The target is an oxidoreductase from Actinomycetes. Its site combines nonpolar side chains on strands and helices with neighboring loops and polar groups.

Target sequence: MSLPAALSARTLDTLTSALGMTVADDVPLTSTMSPEPVGRLRVLRGGPIDKIVTVDLVVPPIGLDSHMIFAFTGKDSAVPHFTLDSVYGGDYFAMHLDLIPRADLAVNLGYLDACYLPLTPLLDAAWQIDGVSAAAIGPRQRALMSPWMVVCRATEPAFEKLGDTVAAYLEHWLSLVDKGVPTPEADLAARDSANRANLFSPEVDPVWNQVTRLLGAEQSERVRGELRA

Starting minibinder, 82 residues: SDDLEELEELLEEYKKPFVHWFFYDDDEAYEELRRIYRKIIRVLMRAGDNSDEALKIVELLEALMNMDIDDEEDFRKLMAAR

Backbone model:
Amino acid sequence: MSLPAALSARTLDTLTSALGMTVADDVPLTSTMSPEPVGRLRVLRGGPIDKIVTVDLVVPPIGLDSHMIFAFTGKDSAVPHFTLDSVYGGDYFAMHLDLIPRADLAVNLGYLDACYLPLTPLLDAAWQIDGVSAAAIGPRQRALMSPWMVVCRATEPAFEKLGDTVAAYLEHWLSLVDKGVPTPEADLAARDSANRANLFSPEVDPVWNQVTRLLGAEQSERVRGELRA
Amino acid sequence: SDDLEELEELLEEYKKPFVHWFFYDDDEAYEELRRIYRKIIRVLMRAGDNSDEALKIVELLEALMNMDIDDEEDFRKLMAAR
């Protein structure tokens, strides 16, 4: 099992155990380019959040080894969504870790303070890990994520240490799910719908063009549909 | 042999630019992948096309990437020799 696969599995186990969630759908992803399945889509339900969606893409011949988790809070919840995405890149690892806001932080400072300020020392410590370096995402994607996002490349020892950062972000997020957050001024359901429609589009995240080439339009839309809804 | 060593290096070398292109749509990574793709094809044609791994990688890159006409011609020549 690769380090990204192991981190994703541990993180999912923590999520499901803490939230009492179980697999509702488990779908193999296929490609005309391979006789074997190239990935897996899972949807988990049954807890205090709307759902967890996981997307694994594993194509060893071309070195594709990608593991994504999104934990989506309910339409009436202001608790941010949780996300972890990690990838093996040959001689390095890439990681995207964030809490995705349900409301505009600039005009909801109490919400910002409760949800995000506790992450500051964790983010600062992550950047101090030897072997971590910055990775770039497109400006549209950056604008739709949070300023506390960990988006980085890492050496193998650094990626192992980043596991503690993931666990700490997750622990904080689980406390928000349990305790709630200060009520922001926002139309939570409408904002979430609009935000996710953009966040999981190729116009914001170009990976969806490549995913469509790999999986075909029907499966790609199935995956994006679960992430939007 | 020198061809086998070159092929083994190329099969490791493409992985980083592949991830940069696939997940980040990096134009420099795309061009690096095209360069590596051409080299793999030339080695396979020179040394014989007996590396199933290298052939599979070339086929996958061809299917996933939008190659230009010259790159497609080299690919067709390789596949026709099979």

All structures and binding changes here are computed, so experiments might show something different. Each step alters the parent sequence, the best binder so far, and its substitutions carry forward only if computed binding goes up.

What happens with phenylalanine in place of Trp21 and asparagine in place of Phe23, both in the binder's first helix?

Prediction: Computed binding goes down sharply, leaving no reliable pose. In the parent sequence, Trp21 meets target Gln210, and Phe23 rests on target Leu64, Ser66, Val87 and Val207. Asparagine probably suits that largely nonpolar patch poorly, but the two effects cannot be separated.

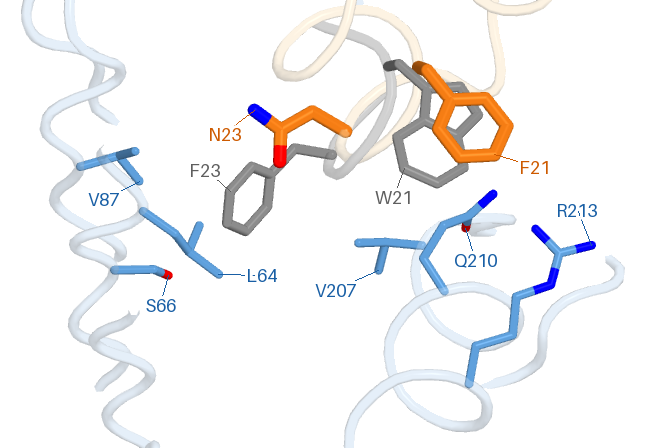
Phe21 and Asn23 near target Leu64, Val87 and Gln210, with old side chains gray, new ones orange and target residues blue. Dashes in these pictures mark polar contacts in a single prediction; the description keeps to bonds found in a majority of the models.

What about serine in place of Lys15 and tyrosine in place of Phe23?

Prediction: Computed binding holds about level. Position 15 trades packing on target Gly90 for a hydrogen bond to the Gly89 backbone. Tyr23 keeps the ring's contacts and hydrogen-bonds to target Ser66, while binder Val19 loses target Val87.

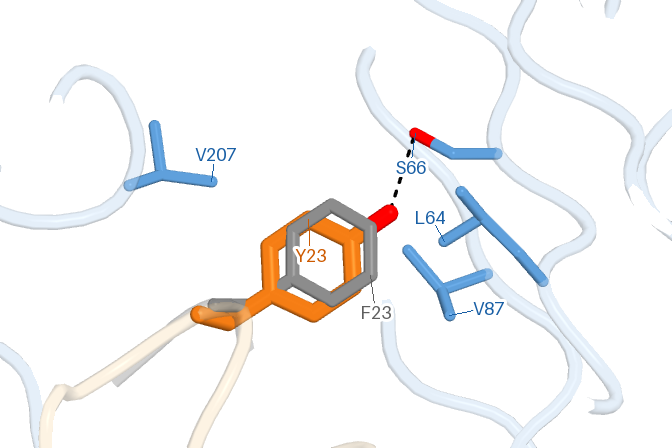
Tyrosine in place of Phe23, with target Leu64, Ser66, Val87 and Val207.

How does tyrosine in place of Phe22 fare?

Prediction: Computed binding drops steeply, and the binder's placement becomes uncertain. Phe22, in the first helix, nestles among target Leu57, Leu64, Val207, Gln210 and Val211. This mostly greasy pocket may lack room or a partner for a hydroxyl.

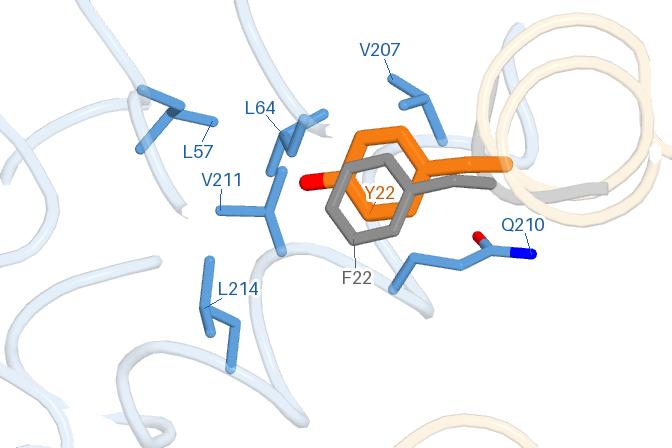
Tyrosine in place of Phe22, with target Leu57, Leu64, Val207 and Val211.

What follows from valine in place of Lys16 and asparagine in place of Phe23?

Prediction: Computed binding goes down. Val16 gives up lysine's contact with target Tyr92, and Asn23 only grazes target Asp205 and Val207. Binder Lys15 and Val19 also lose target Gly90 and Val87, respectively, so reduced packing is the likely cause.

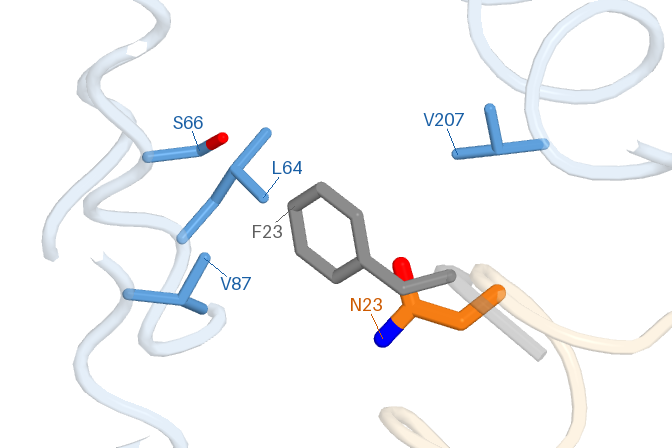
Asparagine in place of Phe23, with target Leu64, Ser66, Val87 and Val207.

And tyrosine in place of Lys16, with glutamine in place of the binder's Leu64?

Prediction: Computed binding goes far down, with no dependable pose. Lys16 ordinarily touches target Tyr92, while Leu64, in the third helix, lies against target Met33, Arg213 and Leu214. A polar amide may serve poorly there, though either substitution could be responsible.

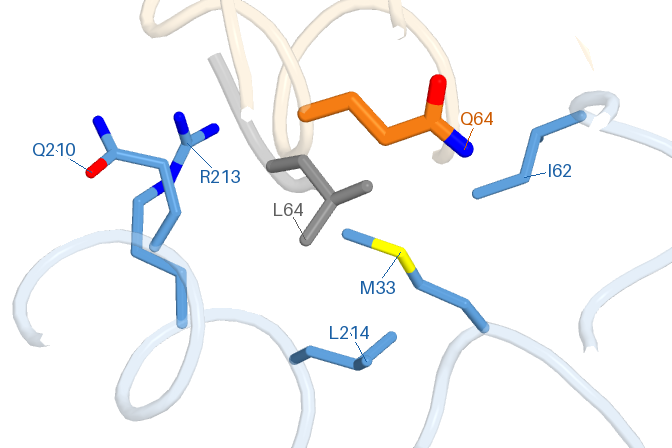
Glutamine in place of binder Leu64, with target Met33, Arg213 and Leu214.

What does asparagine in place of Phe22 do?

Prediction: Computed binding falls heavily, and no clear arrangement emerges. A small polar group probably cannot replace the ring amid the target's leucines and valines. Together with the tyrosine result, this suggests that both shape and nonpolar character matter.

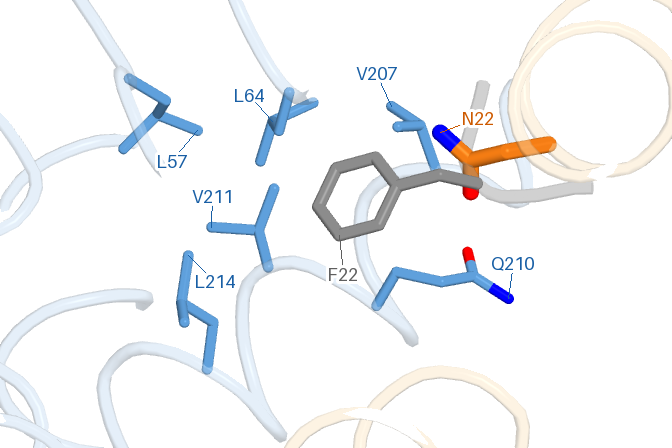
Asparagine in place of Phe22, with target Leu57, Leu64, Val207 and Val211.

What about methionine in place of Ile57, in the third helix?

Prediction: Computed binding is essentially unchanged. Isoleucine only brushes target Pro61, whereas the longer methionine settles against Pro61 and Ile62. Binder Tyr14 loses its hydrogen bond to the Pro61 backbone, perhaps offsetting the added packing.

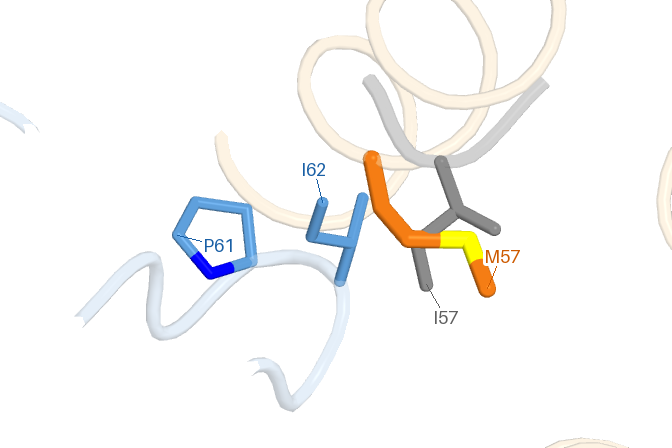
Methionine in place of Ile57, with target Pro61 and Ile62.

How does tryptophan in place of Lys16 fare?

Prediction: Computed binding goes up. Where lysine meets only target Tyr92, tryptophan spreads across Gly89, Tyr92, Phe93, Ala94 and Arg153, and its backbone hydrogen-bonds to that of Gly89. Binder Tyr24 gains target Ala136, while binder His20 loses its hydrogen bond to Tyr92. The broad ring's coverage probably outweighs that loss, and Trp16 joins the parent sequence.

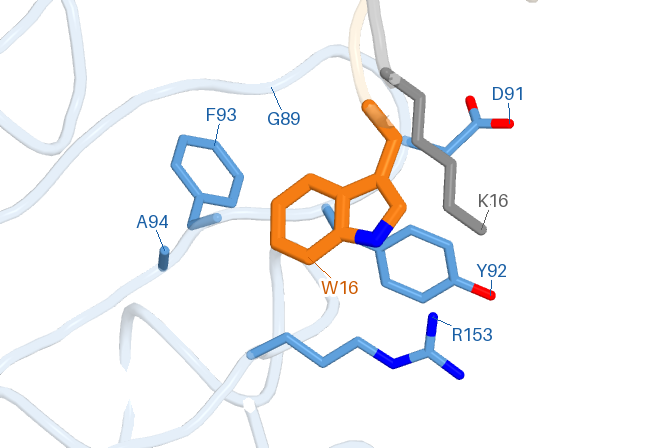
Tryptophan in place of Lys16, with target Gly89, Tyr92, Phe93, Ala94 and Arg153.

What happens with glutamate in place of both Asp25 and Leu60?

Prediction: Computed binding goes down sharply, without a trustworthy pose. Asp25, in the loop after the first helix, touches target Pro206 and hydrogen-bonds to Gln210. Leu60, in the third helix, covers target Met33, Pro61 and Ile62. Burying a charge there is plausibly costly, but this step isolates neither change.

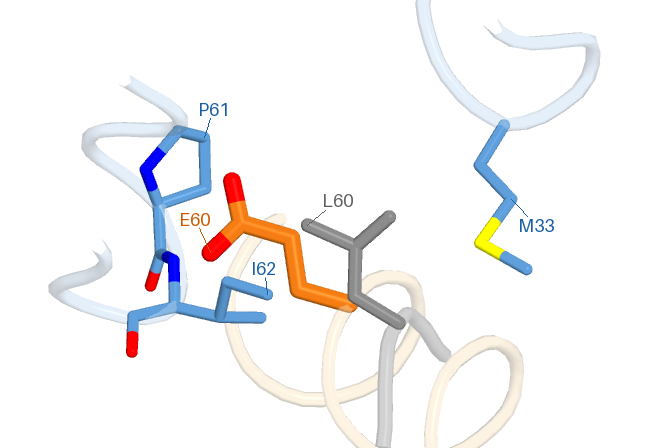
Glutamate in place of Leu60, overlaid on the earlier pose, with target Met33, Pro61 and Ile62.

What does histidine in place of Tyr24 do?

Prediction: Computed binding drops a long way, and the pose is unresolved. Tyr24 ends the first helix, hydrogen-bonding to target His96 and lying against it and Ala136. Histidine's shorter reach may preserve neither interaction.

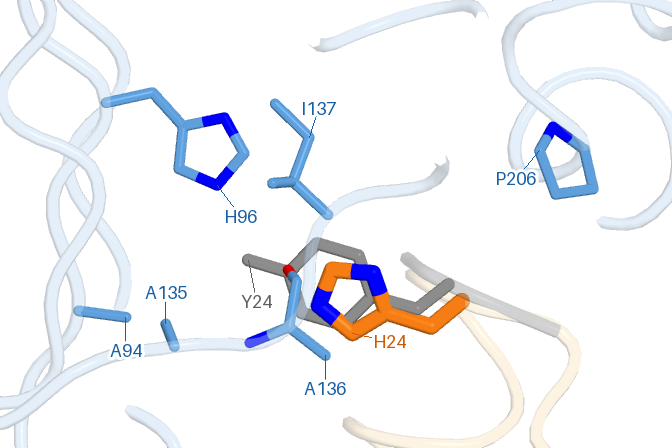
Histidine in place of Tyr24, with target His96, Ala136 and Ile137.

And valine in place of Phe23, with arginine in place of the binder's Leu64?

Prediction: Computed binding goes down greatly, and the binder cannot be reliably placed. Valine removes the ring that meets target Val87 and Val207, while arginine brings positive charge toward target Arg213 and nonpolar Met33 and Leu214. Either could contribute.

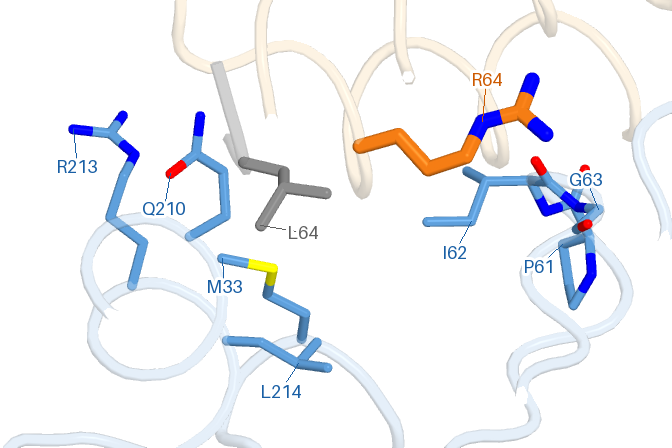
Arginine in place of binder Leu64, overlaid on the earlier pose, with target Met33, Arg213 and Leu214.

What follows from isoleucine in place of Glu12 and leucine in place of Met65?

Prediction: Computed binding goes down. In the first helix, Ile12 skims target Asp91, where glutamate has no lasting contact. In the third, position 65 goes from grazing target Arg213 to hydrogen-bonding to it through the binder's backbone, and binder Leu61 gains target Ile62. These contacts do not explain the decline.

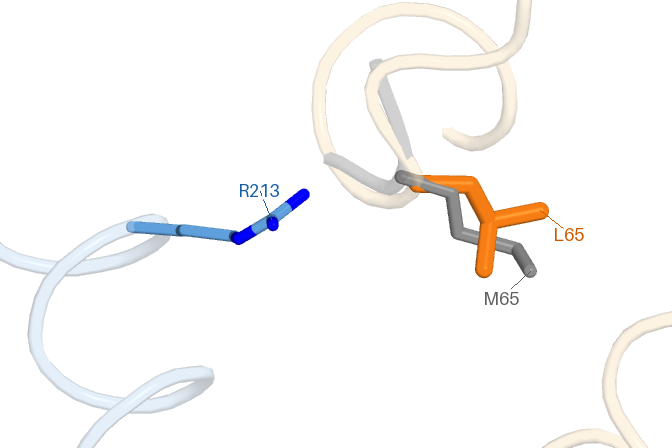
Leucine in place of Met65, with target Arg213.

What about tyrosine in place of Asp25?

Prediction: This step brings computed binding down. Tyrosine leans on target Pro206 and Gln210 but lacks aspartate's hydrogen bond to Gln210, and binder Phe22 loses target Val211. A compact hydrogen-bond acceptor seems to suit this spot better.

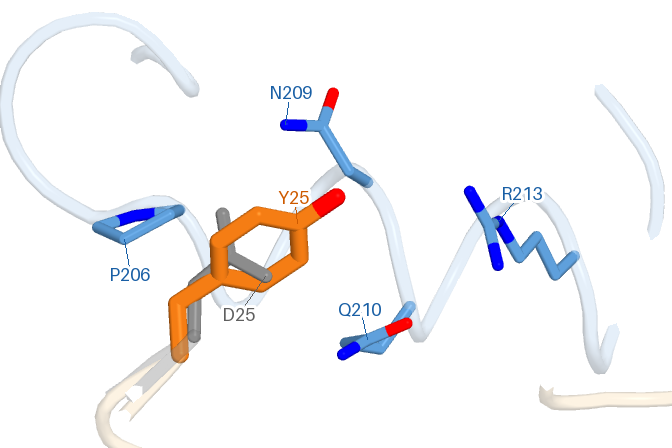
Tyrosine in place of Asp25, with target Pro206 and Gln210.

How does tyrosine in place of Phe23 fare by itself?

Prediction: Computed binding goes up, and Tyr23 is kept. The ring still meets target Leu64, Val87 and Val207, and a new hydrogen bond to Ser66 probably supplies the gain, although binder Leu60 loses target Met33. The earlier level result includes Ser15 and lacks Trp16, so context appears to matter.

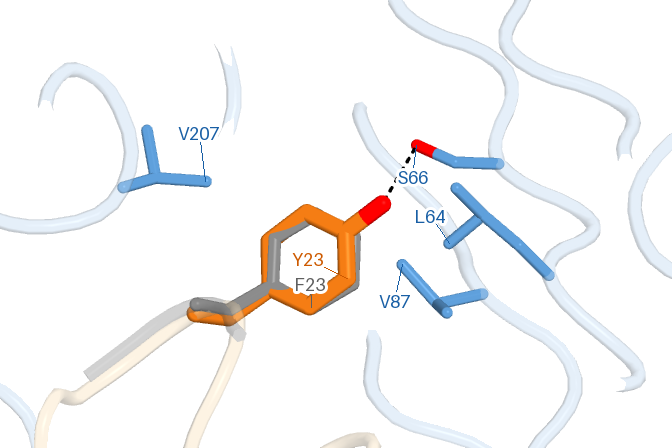
Tyrosine in place of Phe23, with target Leu64, Ser66, Val87 and Val207.

What happens with phenylalanine in place of Trp21 and isoleucine in place of Met67?

Prediction: Computed binding goes up, and both substitutions stay. Phe21 still rests on target Gln210, without the backbone hydrogen bond, and neither residue at loop position 67 steadily touches the target. Binder Tyr24 and Leu64 lose packing on target Ala135 and Arg213, respectively. The contacts leave the gain unexplained, and neither substitution can be credited alone.

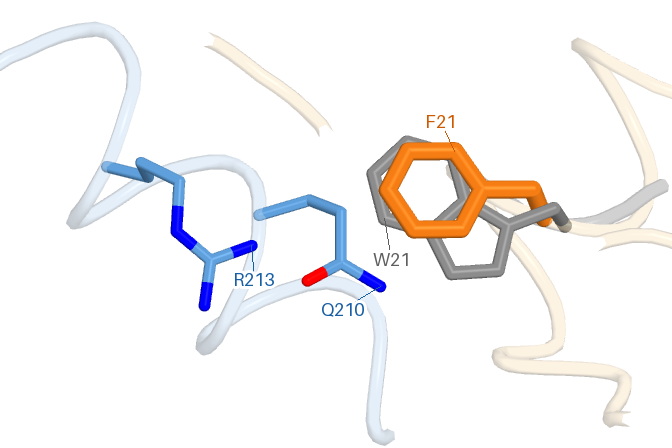
Phenylalanine in place of Trp21, with target Gln210 and Arg213.

The best design overall carries Trp16, Phe21, Tyr23 and Ile67, and its computed binding is far above that of the start.

Final sequence: SDDLEELEELLEEYKWPFVHFFYYDDDEAYEELRRIYRKIIRVLMRAGDNSDEALKIVELLEALMNIDIDDEEDFRKLMAAR

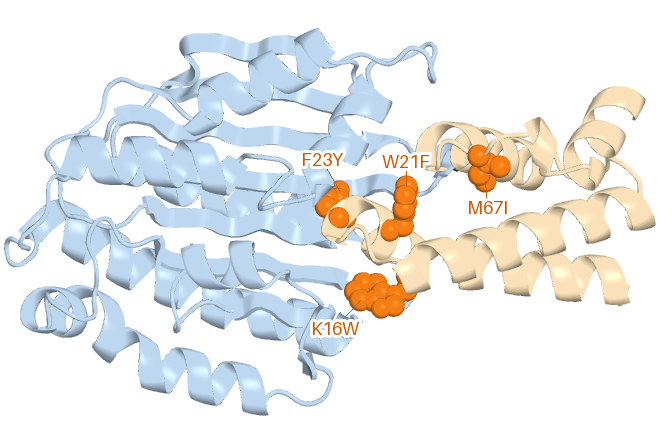
The whole final complex, with the target pale blue, the binder pale orange and side chains that differ from the start as orange spheres.

What does this target want from a binder?

The predictions favor aromatic side chains along the first helix: tryptophan at 16 against target Gly89 and Tyr92, phenylalanine at 22 in the nonpolar pocket, and tyrosines at 23 and 24 to hydrogen-bond with target Ser66 and His96. They also favor aspartate at 25 for target Gln210. Phe21 and Ile67 are supported only as a pair.

Leucines at binder positions 60 and 64 cover the patch around target Met33, and paired substitutions suggest keeping polar or charged groups out of them and keeping a ring at 23. Single substitutions argue more directly against tyrosine or asparagine at 22, histidine at 24 and tyrosine at 25.